Q: The target is dihydrolipoamide dehydrogenase, or this portion of it: MQPYPFHFARQGVEYTIGKFPFAANSRAKCNNDTDGLVKVLADKHTDRLLGAHLIGPAAGELINEAALAMEYGASCEDVARVCHAHPTCSEAFREANLAAYFGKPINF

The starting design is an 88-residue minibinder: SRLLREIEEVLEKLKKNPDDPEIQKEAFKVISRFYDAVGIEGLQTLVPDKDLPRARILSRDSINPGDPDYAENLITLLSGILFIYSNN

The two are predicted to dock like this:
Amino acid sequence: MQPYPFHFARQGVEYTIGKFPFAANSRAKCNNDTDGLVKVLADKHTDRLLGAHLIGPAAGELINEAALAMEYGASCEDVARVCHAHPTCSEAFREANLAAYFGKPINF
Amino acid sequence: SRLLREIEEVLEKLKKNPDDPEIQKEAFKVISRFYDAVGIEGLQTLVPDKDLPRARILSRDSINPGDPDYAENLITLLSGILFIYSNN
């Protein structure tokens, strides 16, 4: 697992990555505004959301959901379990979190 | 792409000489060209504060030359652009 290039490289934190392109998002398709993607980082062992990078429709609005989640210590599973209204660009953020969650070991 | 290569180059310059005002100006110009080229709402980057657990939101519009952390903010934003386009 590759360390996160900012603070986590110095701390040796292992992370997983979840990503989702806006080209696959229903609201972005309806608006014909499909360039960009969501990429999130989760702690490999705890699933805690460590960071998010967004390019695309409503990125400035969506980043606030990510910031709130991080402030309250949310995991990627926490975000993915929340109902996101359909169709919204915020579903892309949910999908990226879901991808990060499934990309890590799950203890039975 | 050519623009992502420019971002890599200026990032390395800035890491070596973070307080050099000419390199800082170059970095901001490259960031600005990136935002113009993507033609969308621009990059929004959320990273942890170096003193976790605080989160920081960075974009071209949120970084200011008067900020004592300006060089660090430029480095973080350039790194975020490269990260979002990496194959990982």
């Amino acid at each position: 697992m590759q360390p996160y290039p900012f603070h986590f490289a110095r701390q040796g934190v292992e992370y997983t990555i979840g990503k989702f392109p806006f080209a696959a998002n229903s609201r972005a398709k309806c608006n014909n505004d499909t360039d960009g993607l969501v990429k999130v980082l989760a702690d490999k062992h705890t699933d805690r959301l460590l960071g998010a990078h967004l390019i695309g429709p409503a990125a400035g609005e969506l980043i606030n959901e990510a910031a709130l989640a991080m402030e309250y210590g949310a995991s990627c599973e926490d975000v993915a379990r929340v109902c996101h209204a359909h169709p919204t660009c915020s579903e892309a953020f949910r999908e990226a979190n879901l991808a990060a969650y499934f990309g890590k070991p799950i203890n039975f | 792409s050519r623009l992502l290569r420019e971002i890599e180059e200026v990032l390395e310059k800035l890491k070596k000489n973070p307080d050099d005002p000419e390199i800082q100006k170059e970095a901001f110009k490259v960031i600005s060209r990136f935002y113009d080229a993507v033609g969308i709402e621009g990059l929004q980057t959320l990273v942890p504060d170096k003193d976790l657990p605080r989160a920081r939101i960075l974009s071209r519009d949120s970084i200011n030359p008067g900020d004592p952390d300006y060089a660090e903010n430029l480095i973080t934003l350039l790194s975020g652009i490269l990260f979002i386009y990496s194959n990982n």

Where do they meet?

A: The binder's first strand pairs with the target strand at A52 and L54, beside a target helix carrying I63, A66, A67 and M70. The binder's third helix lies over target L37, K39, L41, H53 and I55. All structures and outcomes here are computed predictions, not laboratory measurements. Each design mutates the best binder so far, called the parent.

Q: What does L46→E do?

A: Binder L46, in the first strand, shares a backbone hydrogen bond with target A52 and rests against I63, A66, A67 and M70. With glutamate, the modelled interface deteriorates sharply. No reliable bound arrangement emerges, probably because a charge is costly to bury on such a nonpolar surface.

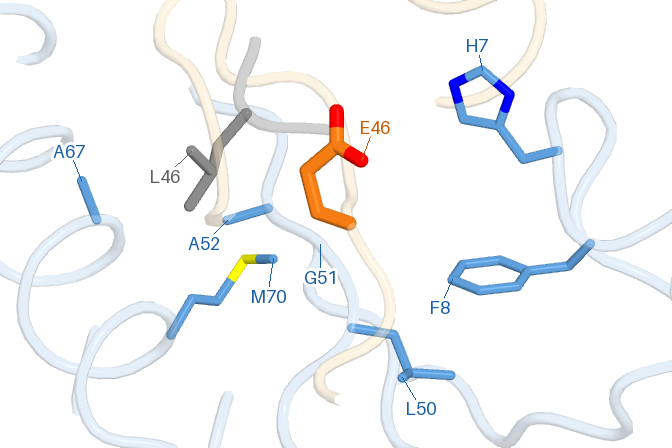
L46→E laid onto the parent's pose near target A52, A67 and M70, with the old side chain gray, the new one orange and target residues blue. In every panel, a dashed line is a polar contact in that particular model; the text follows the consensus of the predictions, so the two can differ.

Q: And G80→S, in the third helix?

A: The glycine only grazes target F6 and H53. This design scores above the parent and replaces it. The serine hydrogen-bonds to target H53, which plausibly outweighs a few packing contacts lost elsewhere. Replacing a flexible glycine may also steady the helix.

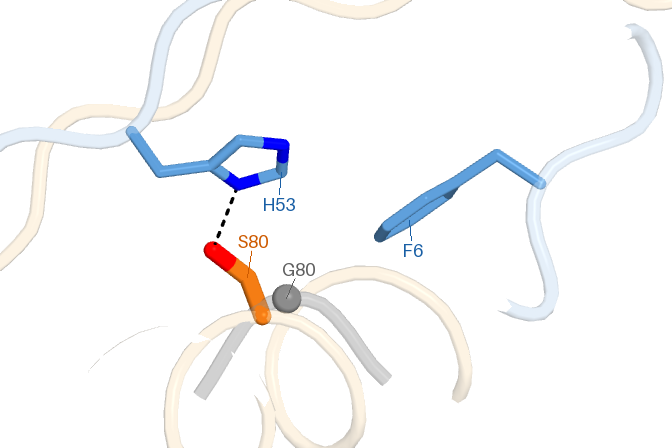
G80→S beside target F6 and H53.

Q: What about F83→A?

A: In the same helix, F83 lies against target Y4, I17, K39, L41 and H53, and its backbone hydrogen-bonds to K39. Predicted binding is greatly reduced, and the binder has no dependable placement. A methyl group presumably cannot fill the space the ring occupies.

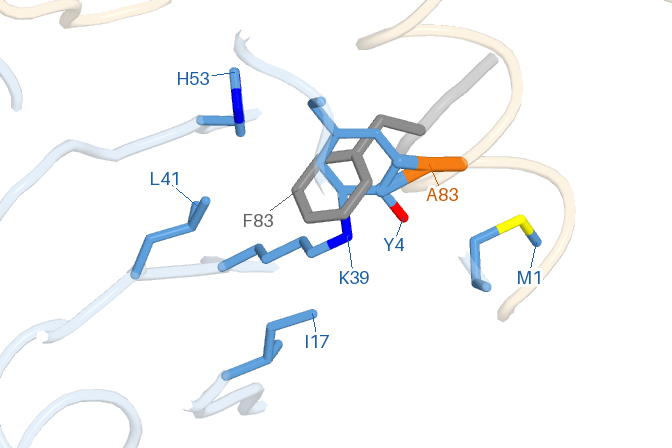
F83→A among target Y4, I17, K39, L41 and H53.

Q: How does T45→A fare?

A: T45, in the first strand, leans on target H53. The design scores below the parent. Alanine only brushes target A52, H53 and I63, and binder E41 loses its hydrogen bond to target A59, suggesting that the strand sits less snugly.

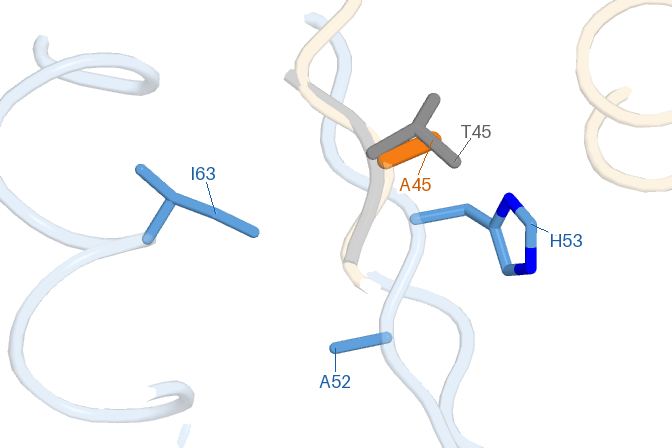
T45→A near target A52, H53 and I63.

Q: What happens with D49→Y + L82→I + F83→L?

A: Loop residue D49 skims target H7, L82 has no lasting contact, and F83 fills the patch around target I17 and L41. The modelled interface deteriorates severely, leaving no trustworthy pose. Given the alanine result, losing the ring at 83 is the likeliest cause, though this design does not isolate it.

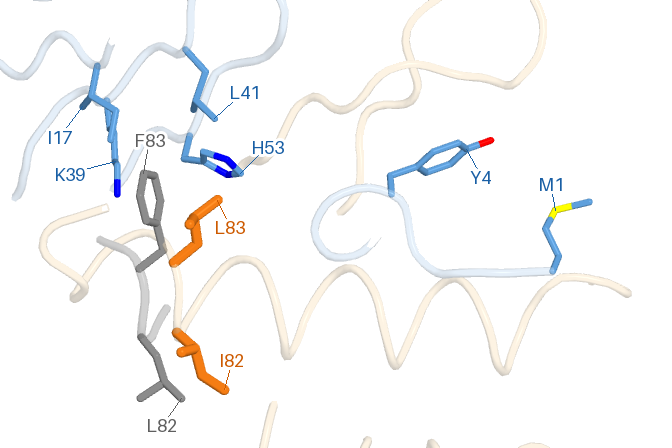
F83→L and L82→I, with target I17, K39, L41 and H53.

Q: And I84→K?

A: I84, in the third helix, touches target L37, H53 and I55, with a backbone hydrogen bond to K39. Lysine scores far below the parent. The binder finds no settled position, probably because a charged group now faces hydrophobic side chains.

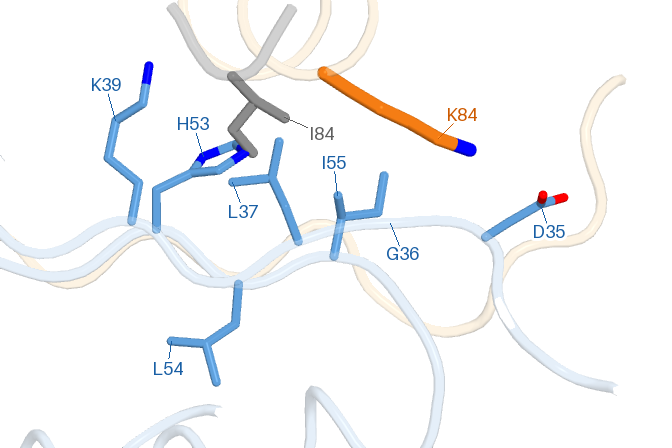
I84→K facing target L37, K39, H53 and I55.

Q: What comes of G42→Y?

A: This loop glycine makes only glancing contact with target L54, I55, G56 and A59. Predicted binding is reduced. The tyrosine hydrogen-bonds to target D33, pairs its backbone with G56 and touches P57, but binder E41, I84 and N88 lose hydrogen bonds. Accommodating the ring may cost more elsewhere than it gains locally.

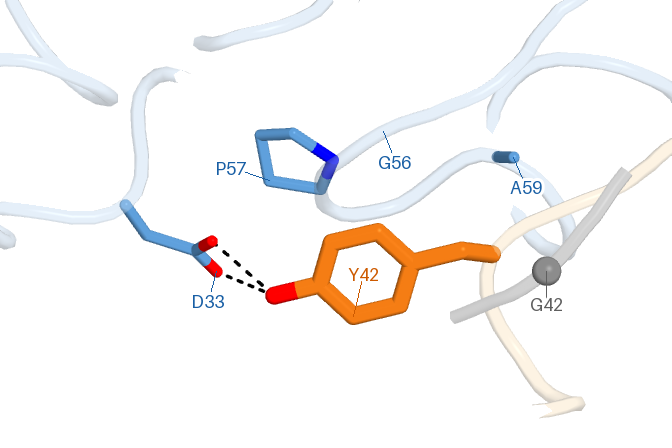
G42→Y beside target D33, G56, P57 and A59.

Q: What about P48→K?

A: P48, in the first strand, nestles against target H7, F8 and M70. The modelled interface deteriorates. Lysine hardly reaches target F8, L50 and M70, so the compact, nonpolar proline seems a better fit than a long, charged chain.

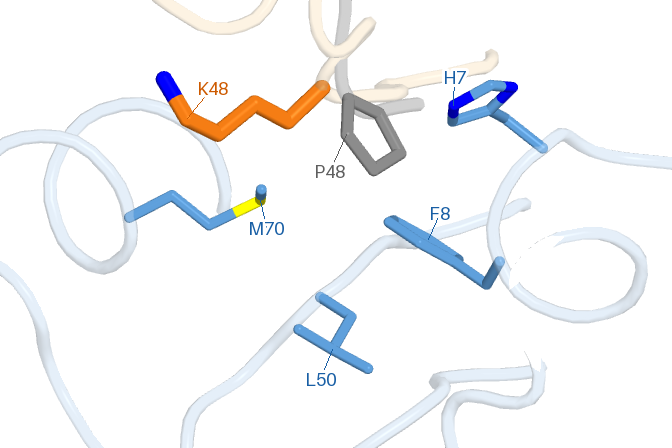
P48→K near target H7, F8, L50 and M70.

Q: How does E41→Q + K50→R + I57→M compare?

A: Loop residue E41 hydrogen-bonds to the backbone of target A58, A59 and G60. Binder K50 touches target H7, and I57, in the second strand, touches target I63 and A67. The design scores below the parent. Arginine keeps the H7 contact and methionine meets target I63 and N64, but glutamine loses the hydrogen bonds. A carboxylate suits the exposed backbone amides at the start of a helix, although the blame cannot be pinned on one mutation.

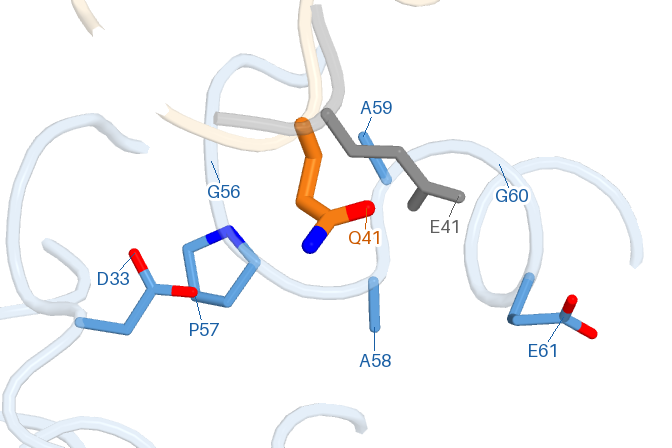
E41→Q near target A58, A59 and G60.

Q: And L43→I + Q44→H + L46→K?

A: Binder L43 touches target I55. Q44 pairs its backbone with target L54 and lies along A59, G60 and I63, while L46 faces the nonpolar target helix. Predicted binding is drastically reduced, with no credible docking. A charge at 46 echoes the earlier glutamate, but the other mutations may contribute.

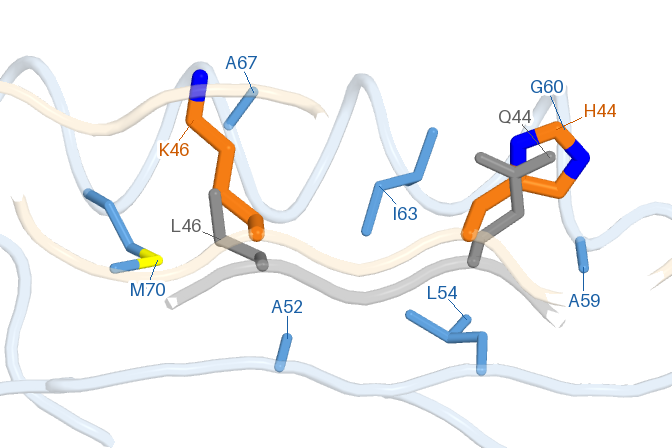
L46→K and Q44→H, with target A52, L54, I63 and M70.

Q: What does T45→A + D49→Y + D51→E give?

A: T45 rests on target H53. In the following loop, D49 grazes target H7 and D51 has no persistent contact. The modelled interface improves, and this becomes the parent. A45 still touches H53, and neither new loop side chain holds onto the target, but binder L52, P53 and A55 gain contacts with target L50, E71 and M70, respectively. Since T45→A alone is unfavorable, the loop mutations may help indirectly by reshaping this stretch.

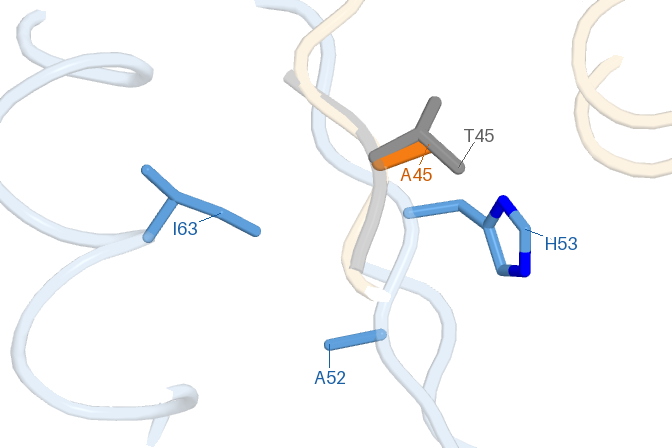
T45→A with target A52, H53 and I63.

Q: What about A55→P?

A: A55, in the second strand, sits against target M70. Proline scores below the parent. It keeps that contact, but binder P48, L52 and P53 lose theirs with target M70, L50 and E71. Its rigid backbone probably distorts the adjoining loop.

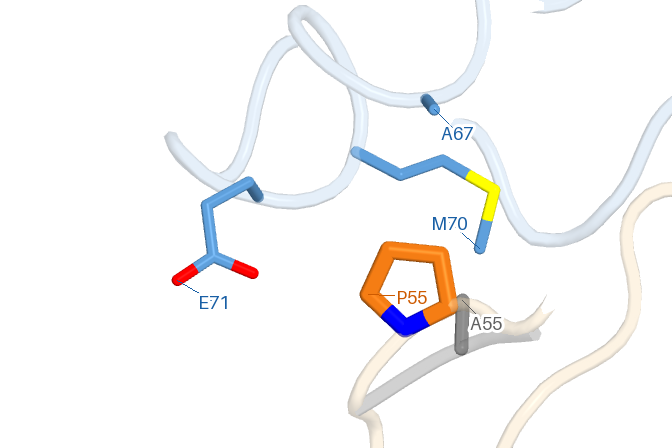
A55→P beside target A67, M70 and E71.

Q: And L43→M + S80→D + F83→M?

A: L43 touches target I55, S80 hydrogen-bonds to target H53, and F83 covers the patch around target I17 and L41. The modelled interface deteriorates badly, and no convincing complex forms. Removing the ring while adding a nearby charge could explain this, but the effects cannot be separated.

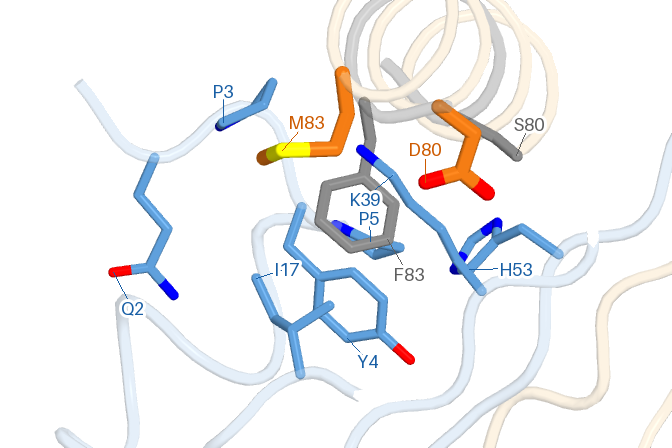
F83→M and S80→D laid onto the parent's pose, near target Y4, I17, K39 and H53.

Q: How does L46→A fare?

A: L46 still pairs with target A52 and contacts I63, A66, A67 and M70. Predicted binding is improved, making this the new parent. Alanine keeps all of these except M70, and the backbone of binder A55 gains a hydrogen bond to target E71. A smaller side chain that remains nonpolar may let the strands settle closer to the target helix.

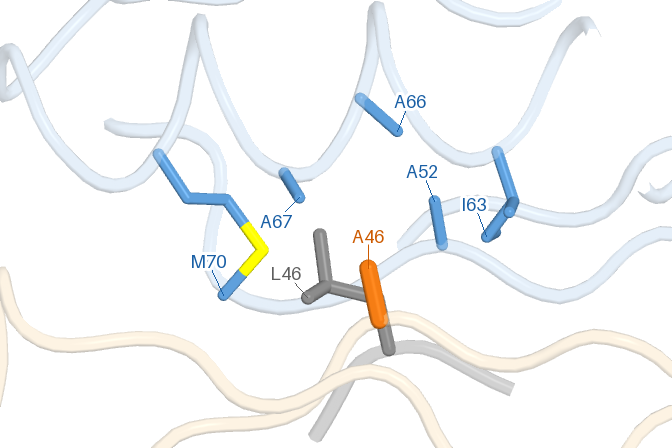
L46→A facing target A52, I63, A66, A67 and M70.

Q: What does E41→F do?

A: In this parent, E41 hydrogen-bonds to the backbone of target A59 and G60. Predicted binding is essentially unchanged, and the parent stays. Phenylalanine makes no consistent contact, so those hydrogen bonds appear dispensable here. That also cautions against blaming glutamine alone for the earlier combination's result.

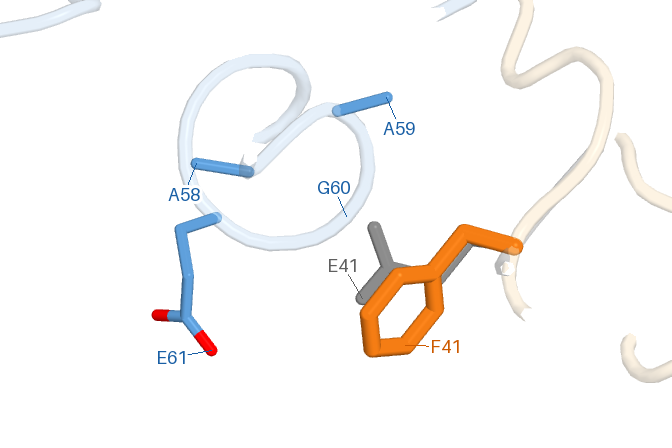
E41→F near target A58, A59, G60 and E61.

Q: And I84→F?

A: I84 now lies on target L37, H53, L54 and I55. The design scores above the parent and takes its place. Phenylalanine retains those contacts and adds target K39, while binder L43 reaches target L54 and binder F83 reaches target P5. The broader ring likely covers this largely hydrophobic face more fully.

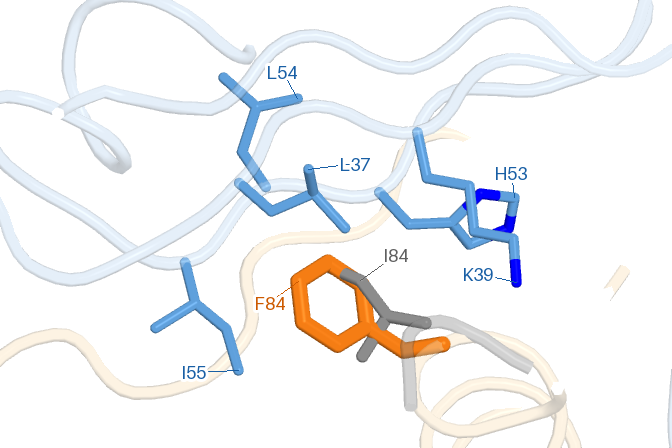
I84→F over target L37, K39, H53, L54 and I55.

Q: What happens with A46→V + P48→V + F84→L?

A: A46 pairs with target A52 and faces I63, A66 and A67. P48 touches target M70, and F84 covers the face just described. Predicted binding is strongly reduced, and the binder shifts. V46 loses the backbone pairing and meets target H53, V48 moves to target F6 and F8, and L84 lacks the contact with target L54. The first strand seems to be displaced, though which mutation drives that is unclear.

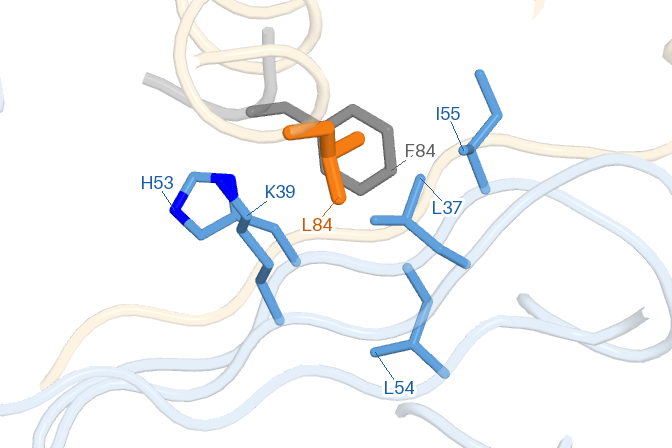
F84→L with target L37, K39, H53, L54 and I55.

Q: What about Q44→S?

A: Q44 pairs its backbone with target L54 and stretches along A59, G60 and I63. Serine scores far below the parent. It keeps the pairing and most of the packing, but loses target G60, as does binder E41. Glutamine's length may help seat this corner, yet such modest contact changes do not fully explain so large a drop.

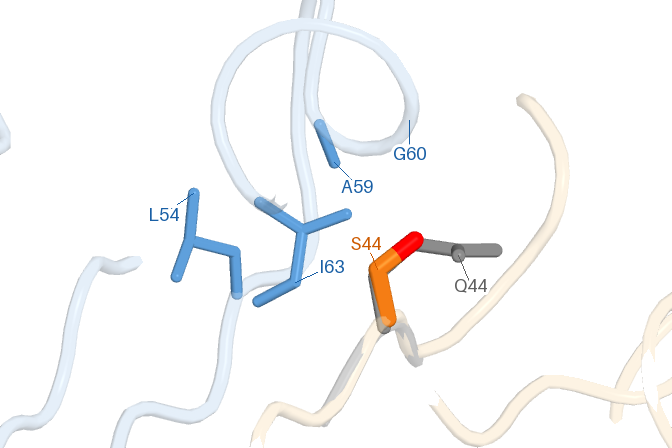
Q44→S beside target L54, A59, G60 and I63.

Q: And E41→K + L43→K + F84→I?

A: E41 bonds to the backbone of target A59 and G60, while L43 and F84 both rest on target H53, L54 and I55. The modelled interface deteriorates steeply, with no well-defined pose. Earlier parents dock with isoleucine at 84, so suspicion falls on the lysines: one brings charge to a hydrophobic contact, and the other faces the positive end of a target helix.

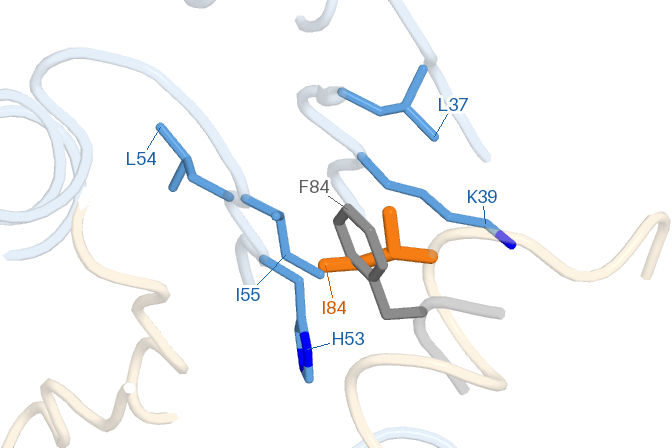
F84→I near target L37, K39, H53, L54 and I55.

Q: Which design is best overall?

A: The one carrying T45→A + L46→A + D49→Y + D51→E + G80→S + I84→F. It scores far above the starting design, and its interface is confidently predicted.

Its sequence is: SRLLREIEEVLEKLKKNPDDPEIQKEAFKVISRFYDAVGIEGLQAAVPYKELPRARILSRDSINPGDPDYAENLITLLSSILFFYSNN

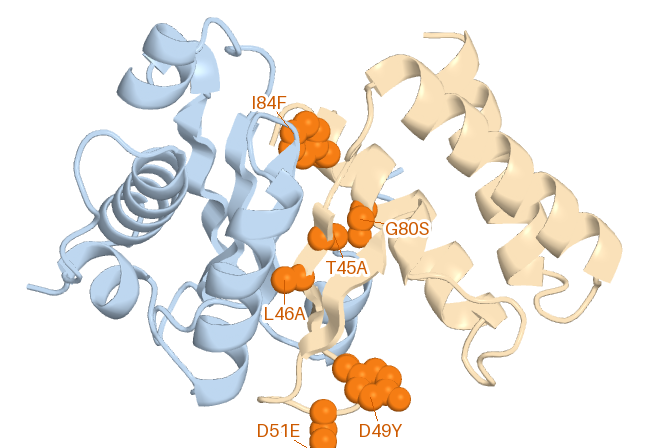
The whole final complex, with the target pale blue, the binder pale orange and side chains that differ from the start as orange spheres.

Q: So what does this target want from a binder?

A: The predictions favor a binder strand that pairs with target L54 and A52 through positions 44 and 46. Glutamine is strongly preferred to serine at 44, and 46 does best small and nonpolar. Proline at 48 and alanine at 55 suit the surface around target M70.

On the binder's third helix, they favor phenylalanine at both 83 and 84, spread over the target sheet around K39, H53 and I55, with serine preferred to glycine at 80. Binder position 41 looks more tolerant than its hydrogen bonds suggest.

They disfavor charge at binder positions 46 and 84, loss of the ring at 83, lysine at 48, proline at 55 and a bulky tyrosine at 42, where new contacts come at the expense of existing ones.